# Designing a minibinder against ribosomal processing cysteine protease Prp

The target is ribosomal processing cysteine protease Prp: MITAKFKKKNNQIYWYQVNGHAGFANIGNDIVCAGVSALYITVTNALLSFGKTFERDEGYFILDPTDKELASLKILYDGIVSIAEQYPEHVKVEE

The starting design is a 65-residue minibinder: HKSREQTIREIKALLAPIFKNMMKLLNEFAEEKAGSKEGREEAKELTEITVKAFMQAAKNILEAV

A model of the two together, with the target as the first chain:
């Protein structure tokens, strides 16, 4: 079970966490983990490169997000929600 | 027991619609920001960084199979 958590203020994500994927070692047994990992790694690396995202409370905190951080977070959120709708026994989204 | 080849095909089949939806959102952002030079540069930066990161993540995931 993969759990993606999002904390919002004024309908803007300011913190996220993705737990429960077994990393690359379990990709061969769970393609849903591969899809979530691709989104998570992609968006986290983009956010880190913008210099306003920091590891906090076992997740990532976004400080004073601009439109590109918000767009990156939308890519992550919408992508994981879509996977959770198709694979509800594998992925849970908590807000 | 799935073969490595079958697993790779299944992962690619899941990643393809993810990439397509990601590009759709990136294009929407670019359209929203097109009205200024600053906005066009921001959209270009987001697209380049995001696509590069996705291709690298996909490569690493497929190599781990």
């Amino acid at each position: 079970m993969i759990t993606a958590k999002f904390k919002k203020k004024n309908n803007q994500i300011y913190w996220y966490q993705v737990n429960g994927h077994a990393g690359f070692a379990n990709i061969g047994n769970d393609i849903v983990c591969a899809g979530v990992s691709a989104l998570y790694i992609t968006v986290t690396n983009a956010l880190l490169s913008f210099g306003k995202t920091f590891e906090r409370d076992e997740g990532y905190f976004i400080l004073d997000p601009t439109d590109k951080e918000l767009a990156s977070l939308k890519i992550l959120y919408d992508g994981i929600v879509s996977i959770a709708e198709q694979y509800p026994e594998h992925v849970k989204v908590e807000e | 027991h799935k073969s490595r080849e079958q697993t790779i095909r299944e992962i690619k089949a899941l990643l393809a619609p993810i990439f397509k939806n990601m590009m759709k959102l990136l294009n929407e952002f670019a359209e929203e920001k097109a009205g200024s030079k600053e906005g066009r540069e921001e959209a270009k930066e987001l697209t380049e960084i995001t696509v590069k990161a996705f291709m690298q993540a996909a490569k690493n995931i497929l190599e781990a199979v």

All structures and binding effects described here come from computation rather than experiment.

## 1. Met22 to Gln

Changing Met22 to Gln gives a design predicted to bind far worse than the starting sequence. Met22 sits on the binder's first helix and rests against target Ile75, whereas the glutamine version cannot be placed on the target with any confidence. The two side chains are similar in length, so the likely problem is polarity: an amide gives up water on burial, and isoleucine offers no side-chain hydrogen bond in return. Met22 stays.

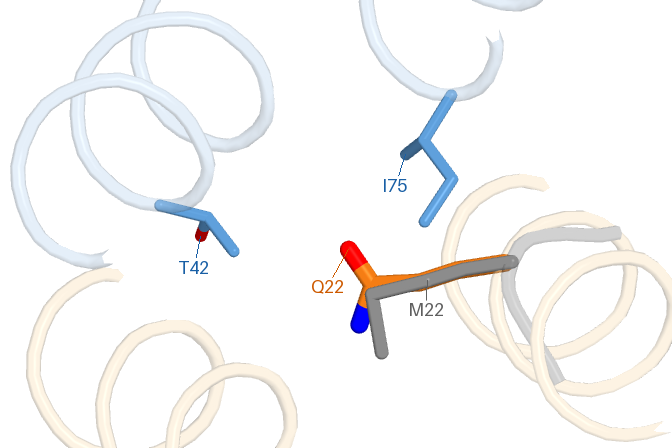
Met22 to Gln near target Thr42 and Ile75, with the old side chain in gray, the new one in orange and target residues in blue. In every panel, a dashed line is a polar contact in that particular model; only those that persist from model to model count as bonds in the text.

## 2. Ile18 to Trp

With Ile18 changed to Trp, predicted binding is far worse than for the parent sequence, meaning the best design so far. Ile18, also on the first helix, fits against target Gly35, Leu39 and Ile83. Tryptophan yields no reliable bound arrangement, so there are no new contacts to inspect. It is still hydrophobic, which suggests that its large, rigid ring simply does not fit, and Ile18 is kept.

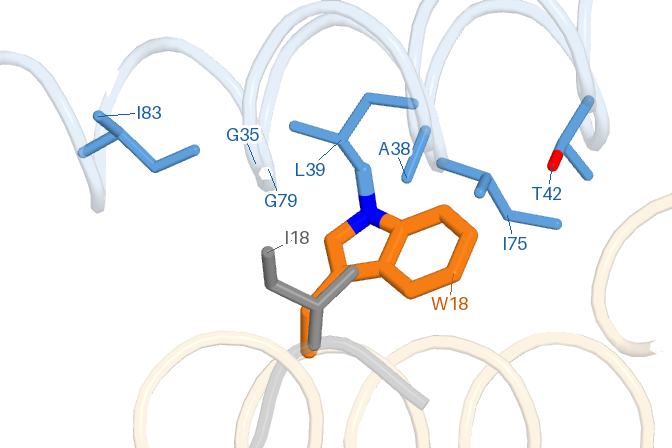
Ile18 to Trp, with surrounding target residues including Gly35, Leu39 and Ile83.

## 3. Glu45 to Ala

The Glu45 to Ala design is expected to bind far worse. From the binder's second helix, Glu45 forms a salt bridge with target Lys68, while alanine makes no lasting contact with the target. The substitution removes both the negative charge and most of the side chain, so this design alone cannot tell us which matters more. The parent sequence keeps glutamate.

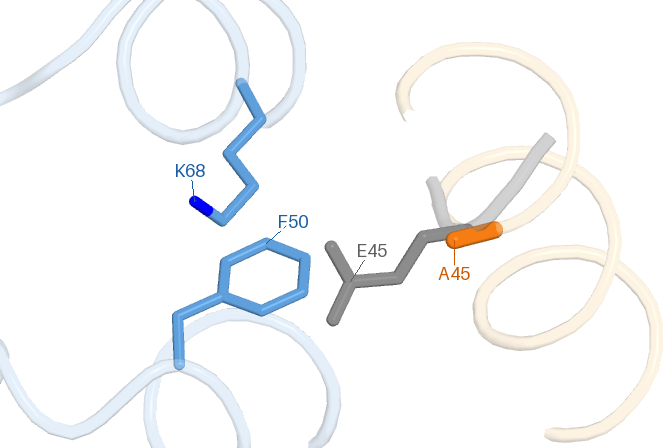
Glu45 to Ala beside target Phe50 and Lys68.

## 4. Thr7 to Ile

Changing Thr7 to Ile leaves predicted binding about the same. This position lies early in the first helix, and both residues touch target Gly28. Replacing the hydroxyl with hydrocarbon finds no additional partner, which may be why the extra hydrophobicity brings nothing. The substitution is not carried forward.

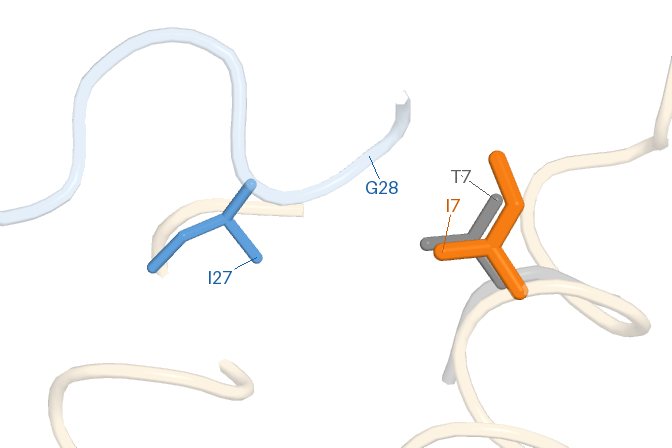
Thr7 to Ile near target Ile27 and Gly28.

## 5. Thr50 to Met

The design with Thr50 changed to Met is predicted to bind better. Threonine, on the second helix, only grazes target Thr42, Ala46 and Ile75. Methionine reaches far enough to settle against target Val43, Ala46 and Ser72. Its flexible, largely nonpolar chain probably fills space that threonine leaves open, and methionine is generally more comfortable in a helix too. This design becomes the parent sequence.

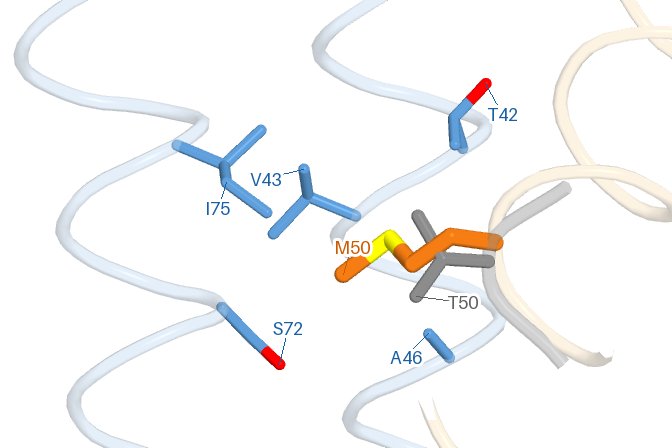
Thr50 to Met among target Thr42, Val43, Ala46, Ser72 and Ile75.

## 6. Ile49 to Arg

Modelled binding gets worse when Ile49 goes to Arg. Isoleucine on the second helix covers target Ala46 and Phe50. Arginine still lies against Phe50 and adds a hydrogen bond to target Ser49, but it loses Ala46, and binder Phe54 also stops packing against target Thr42. The new hydrogen bond apparently does not repay the lost packing, so Ile49 remains.

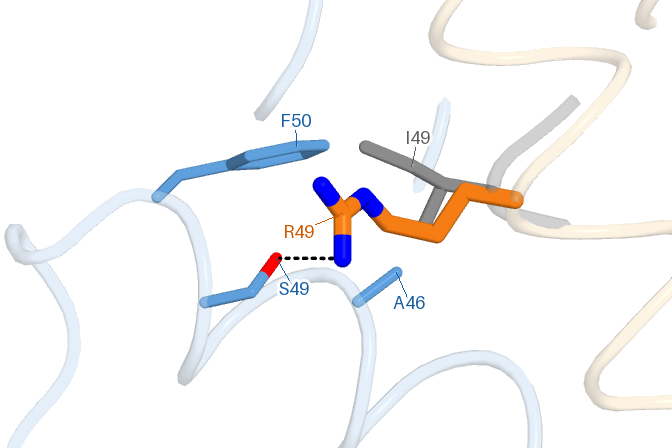
Ile49 to Arg beside target Ala46, Ser49 and Phe50.

## 7. Ile61 to Met

Ile61 to Met makes the predicted binding far worse. In the parent sequence, this residue near the end of the second helix contacts target Ala34, Ser37 and Ala38. Methionine keeps those and also reaches target Phe24 and Ile27.

The cost appears further back along the helix, where binder Phe54 loses its packing against target Thr42 and binder Ala57 loses target Ile41. One reading is that the longer side chain changes how the helix sits, so that a local gain spoils the wider fit. Ile61 is retained.

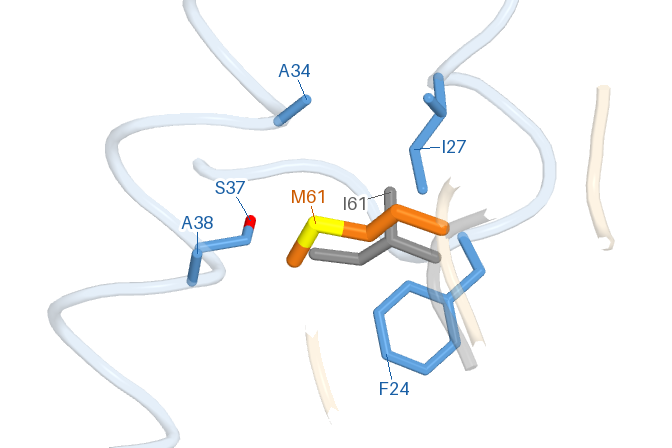
Ile61 to Met with target Phe24, Ile27, Ala34, Ser37 and Ala38.

## 8. Val65 to Leu

After changing Val65 to Leu, the design is predicted to bind worse. This is the binder's last residue, just beyond the second helix, and neither side chain holds a consistent contact with the target. The contacts do not explain the decline. Valine stays in the parent sequence.

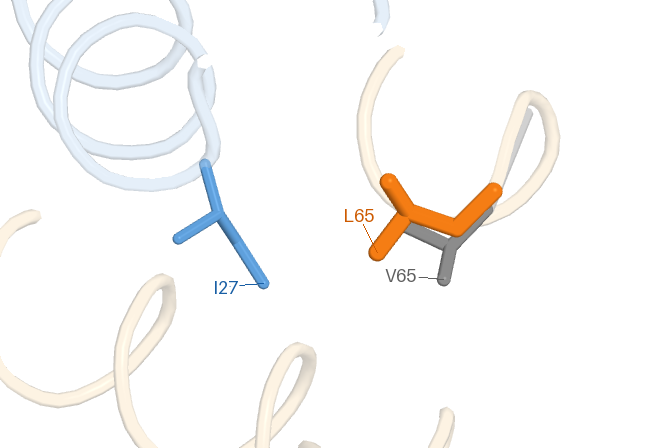
Val65 to Leu, shown with target Ile27.

## 9. Met50 to Gln

Met50 to Gln comes out worse in computed binding. Methionine's packing against target Val43, Ala46 and Ser72 gives way to a hydrogen bond with Ser72 and contact with target Ile75. Elsewhere, binder Lys33 gains packing against target Asp67. Covering the nonpolar Val43 and Ala46 seems to be worth more than these gains, perhaps because the amide must shed water to enter the site. Met50 is kept.

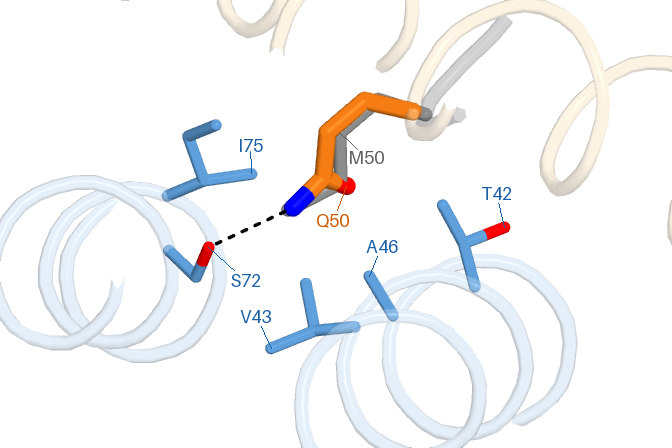
Met50 to Gln among target Thr42, Val43, Ala46, Ser72 and Ile75.

## 10. Leu25 to Phe

Changing Leu25 to Phe is predicted to make binding far worse. Leucine on the first helix lies against target Lys74 and Ile75, and phenylalanine keeps both while adding target Asp78. However, binder Ile18 loses target Ile83, and binder Met50 trades target Ser72 for Thr42. As in design 7, a side chain that reaches more of the target appears to disturb good contacts elsewhere. Leu25 stays.

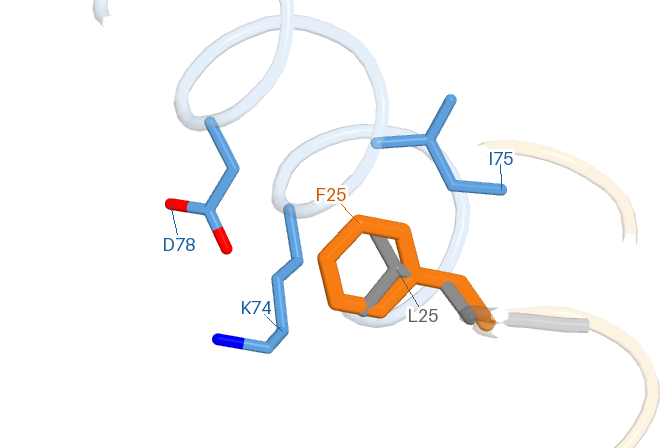
Leu25 to Phe next to target Lys74, Ile75 and Asp78.

## 11. Asn27 to Asp

The Asn27 to Asp design is expected to bind better. Neither residue at this first-helix position makes a persistent contact with the target, so the contacts give no explanation. The added negative charge might help the helix by interacting with binder Lys24, about a turn away, but that is conjecture. Asp27 joins Met50 in the parent sequence.

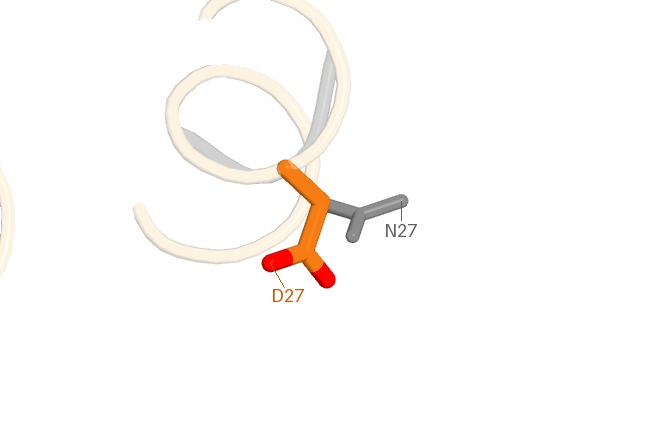
Asn27 to Asp on the binder, with no target residue near enough to be shown.

## 12. Met50 to Tyr

With Met50 changed to Tyr, the prediction is for worse binding. Tyrosine retains the contacts with target Val43, Ala46 and Ser72, adds Thr42 and Ile75, and hydrogen-bonds to Ser72. Binder Lys33 and Leu46 also gain packing against target Asp67 and Lys68, respectively.

On the first helix, though, binder Leu14 loses target Ile31, and binder Ile18 loses target Gly35 and Leu39. The ring may act as a wedge that lifts this helix from its hydrophobic contacts. Methionine again stays.

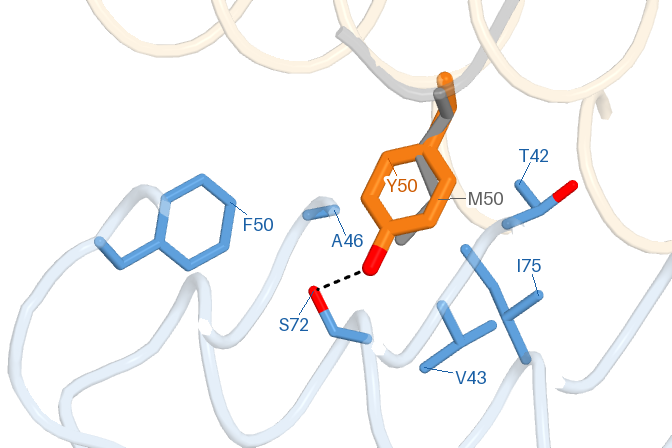
Met50 to Tyr with target Thr42, Val43, Ala46, Phe50, Ser72 and Ile75.

## 13. Ala53 to Asn

Ala53 to Asn gives better predicted binding. Alanine on the second helix sits against target Thr42, and asparagine preserves that contact while adding a hydrogen bond to the Thr42 backbone. The new hydrogen bonds in designs 6, 9 and 12 all come with lost packing. This one comes with no such loss, which plausibly accounts for the benefit. The parent sequence now carries Asp27, Met50 and Asn53.

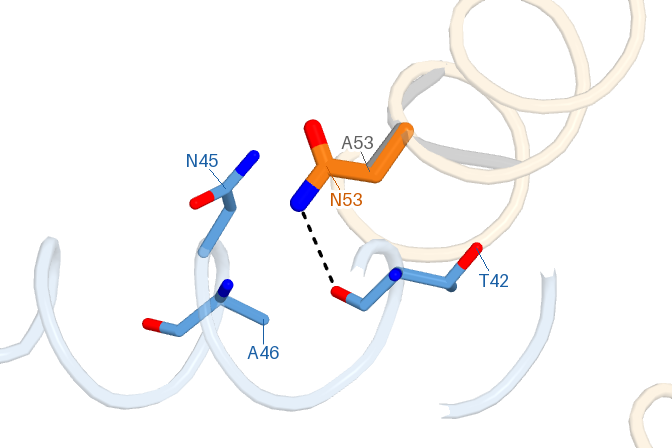
Ala53 to Asn near target Thr42, Asn45 and Ala46.

## 14. Phe29 to Tyr

Predicted binding is essentially unchanged by Phe29 to Tyr. Phenylalanine, late in the first helix, rests on target Asp67, Lys68 and Ala71. Tyrosine keeps Asp67 and Ala71 but exchanges the Lys68 packing for a hydrogen bond to that residue's backbone, while binder Ala64 loses contact with target Phe24. It looks like an even trade, and Phe29 is retained.

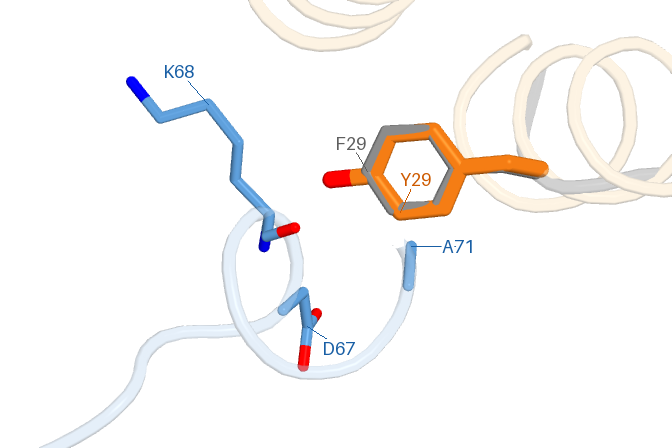
Phe29 to Tyr beside target Asp67, Lys68 and Ala71.

## 15. Glu45 to Trp

The Glu45 to Trp design is modelled to bind about as well as the parent sequence. The salt bridge to target Lys68 disappears, and the indole ring instead lies against Lys68 and target Phe50, while binder Ile49 loses its own contact with Phe50.

This refines the lesson of design 3, although the parent sequence has changed since then. The negative charge appears replaceable if the new side chain engages the target in another way, which tryptophan does and alanine does not. With no net gain, Glu45 stays.

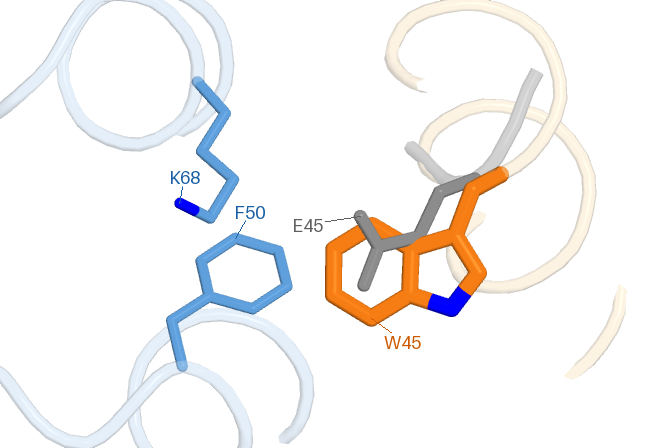
Glu45 to Trp beside target Phe50 and Lys68.

## 16. Thr7 to Ile

Thr7 to Ile, now made in the updated parent sequence, again has little effect on predicted binding. Threonine contacts target Gly28, whereas isoleucine this time only brushes target Ile31, and binder Ala64 loses target Phe24. Getting the same outcome in two backgrounds suggests that this position has little preference between the two side chains. Threonine is kept.

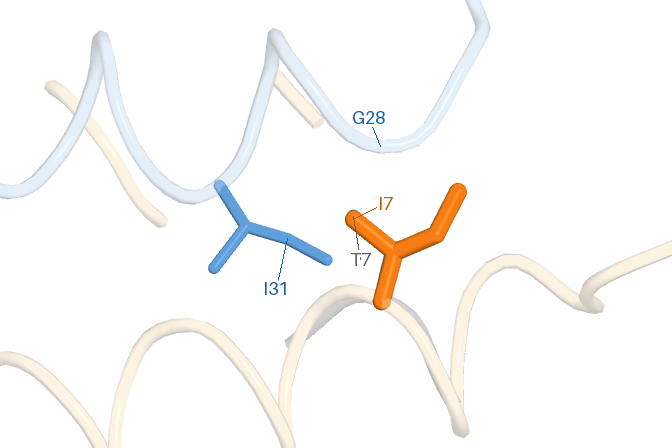
Thr7 to Ile near target Gly28 and Ile31.

## 17. Phe29 to His

Changing Phe29 to His leaves expected binding roughly level. The smaller, more polar ring holds on to target Asp67 and Ala71 but not Lys68, and the contact between binder Ala64 and target Phe24 is lost. Together with design 14, this suggests that a ring against Asp67 and Ala71 is sufficient here, although no nonaromatic residue is tested. The parent sequence keeps Phe29.

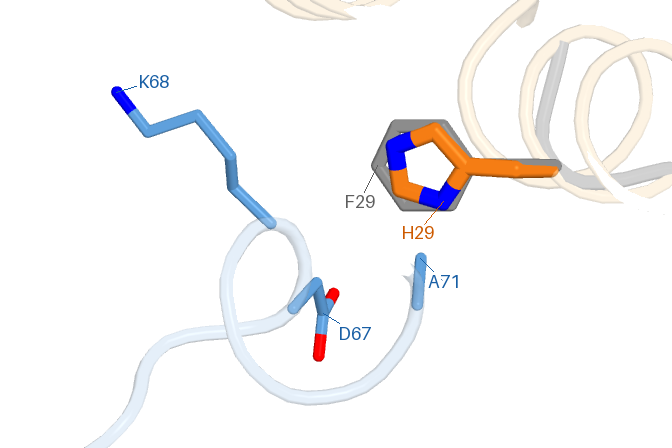
Phe29 to His beside target Asp67, Lys68 and Ala71.

## 18. Leu15 to Met

Leu15 to Met makes no appreciable difference to computed binding. Leucine on the first helix only skims target Ala34, Gly35 and Ala38, and methionine is similarly marginal against Ala34 and Ala38. Elsewhere, binder Leu14 picks up target Val32 and Tyr87, and binder Phe54 picks up target Ala38. The contacts do not show why these additions bring no benefit. The substitution is not adopted.

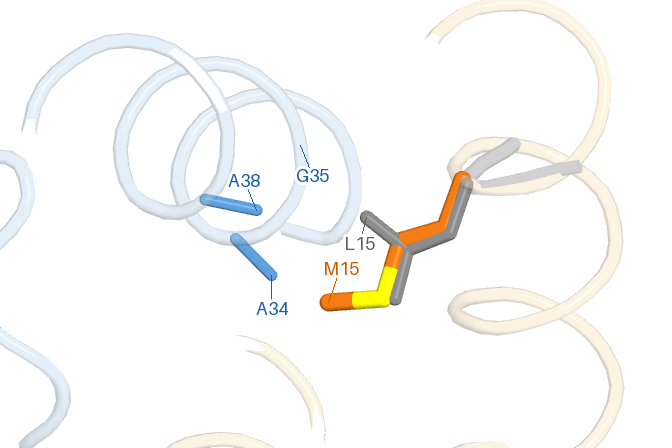
Leu15 to Met near target Ala34, Gly35 and Ala38.

## The final design and what the target favors

The best sequence overall is that of design 13: HKSREQTIREIKALLAPIFKNMMKLLDEFAEEKAGSKEGREEAKELTEIMVKNFMQAAKNILEAV

It combines Thr50 to Met, Asn27 to Asp and Ala53 to Asn. It is predicted to bind far better than the starting design, and its interface is modelled with confidence.

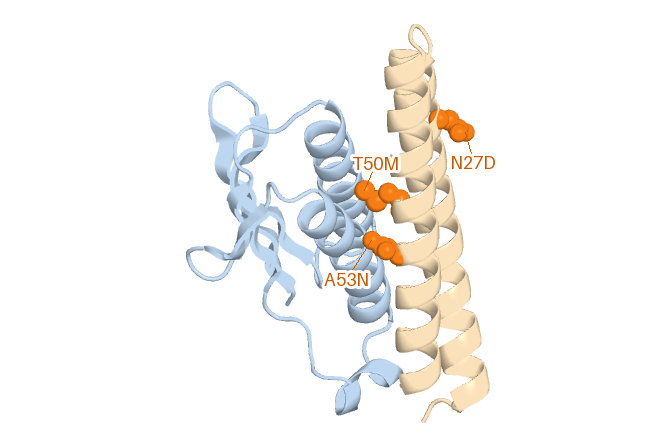
The final complex, with the target in pale blue, the binder in pale orange and the side chains that differ from the start as orange spheres.

The predictions favor two helices that present a closely fitted, mostly hydrophobic face to Prp. On the first helix, binder Ile11 and Leu14 cover the area around target Ile31, binder Ile18 meets target Gly35, Leu39 and Ile83, and binder Met22, Leu25 and Leu26 gather around target Ile75. Medium-sized nonpolar side chains appear to suit this stretch. Tryptophan at 18, glutamine at 22 and phenylalanine at 25 each carry a large predicted penalty.

On the second helix, the predictions prefer isoleucine to arginine at 49 and to methionine at 61. Position 50 does best with methionine, which reaches target Val43 and Ala46 without the polarity of glutamine or the bulk of tyrosine. At 53, they favor an asparagine that can hydrogen-bond to the backbone of target Thr42.

Around target Asp67 and Lys68, which form salt bridges with binder Lys33 and Glu45, there is more freedom. Position 45 accepts glutamate or tryptophan but fares badly as alanine, and position 29 accepts all three rings tried. Elsewhere, positions 7 and 15 tolerate the substitutions tested, while Asp27 and Val65 are preferred for reasons the contacts do not reveal.

Above all, the predictions argue against gaining a local contact at the expense of packing across the hydrophobic center. The interface substitutions they favor fill an apparent gap or add a hydrogen bond while leaving both helices seated on the target.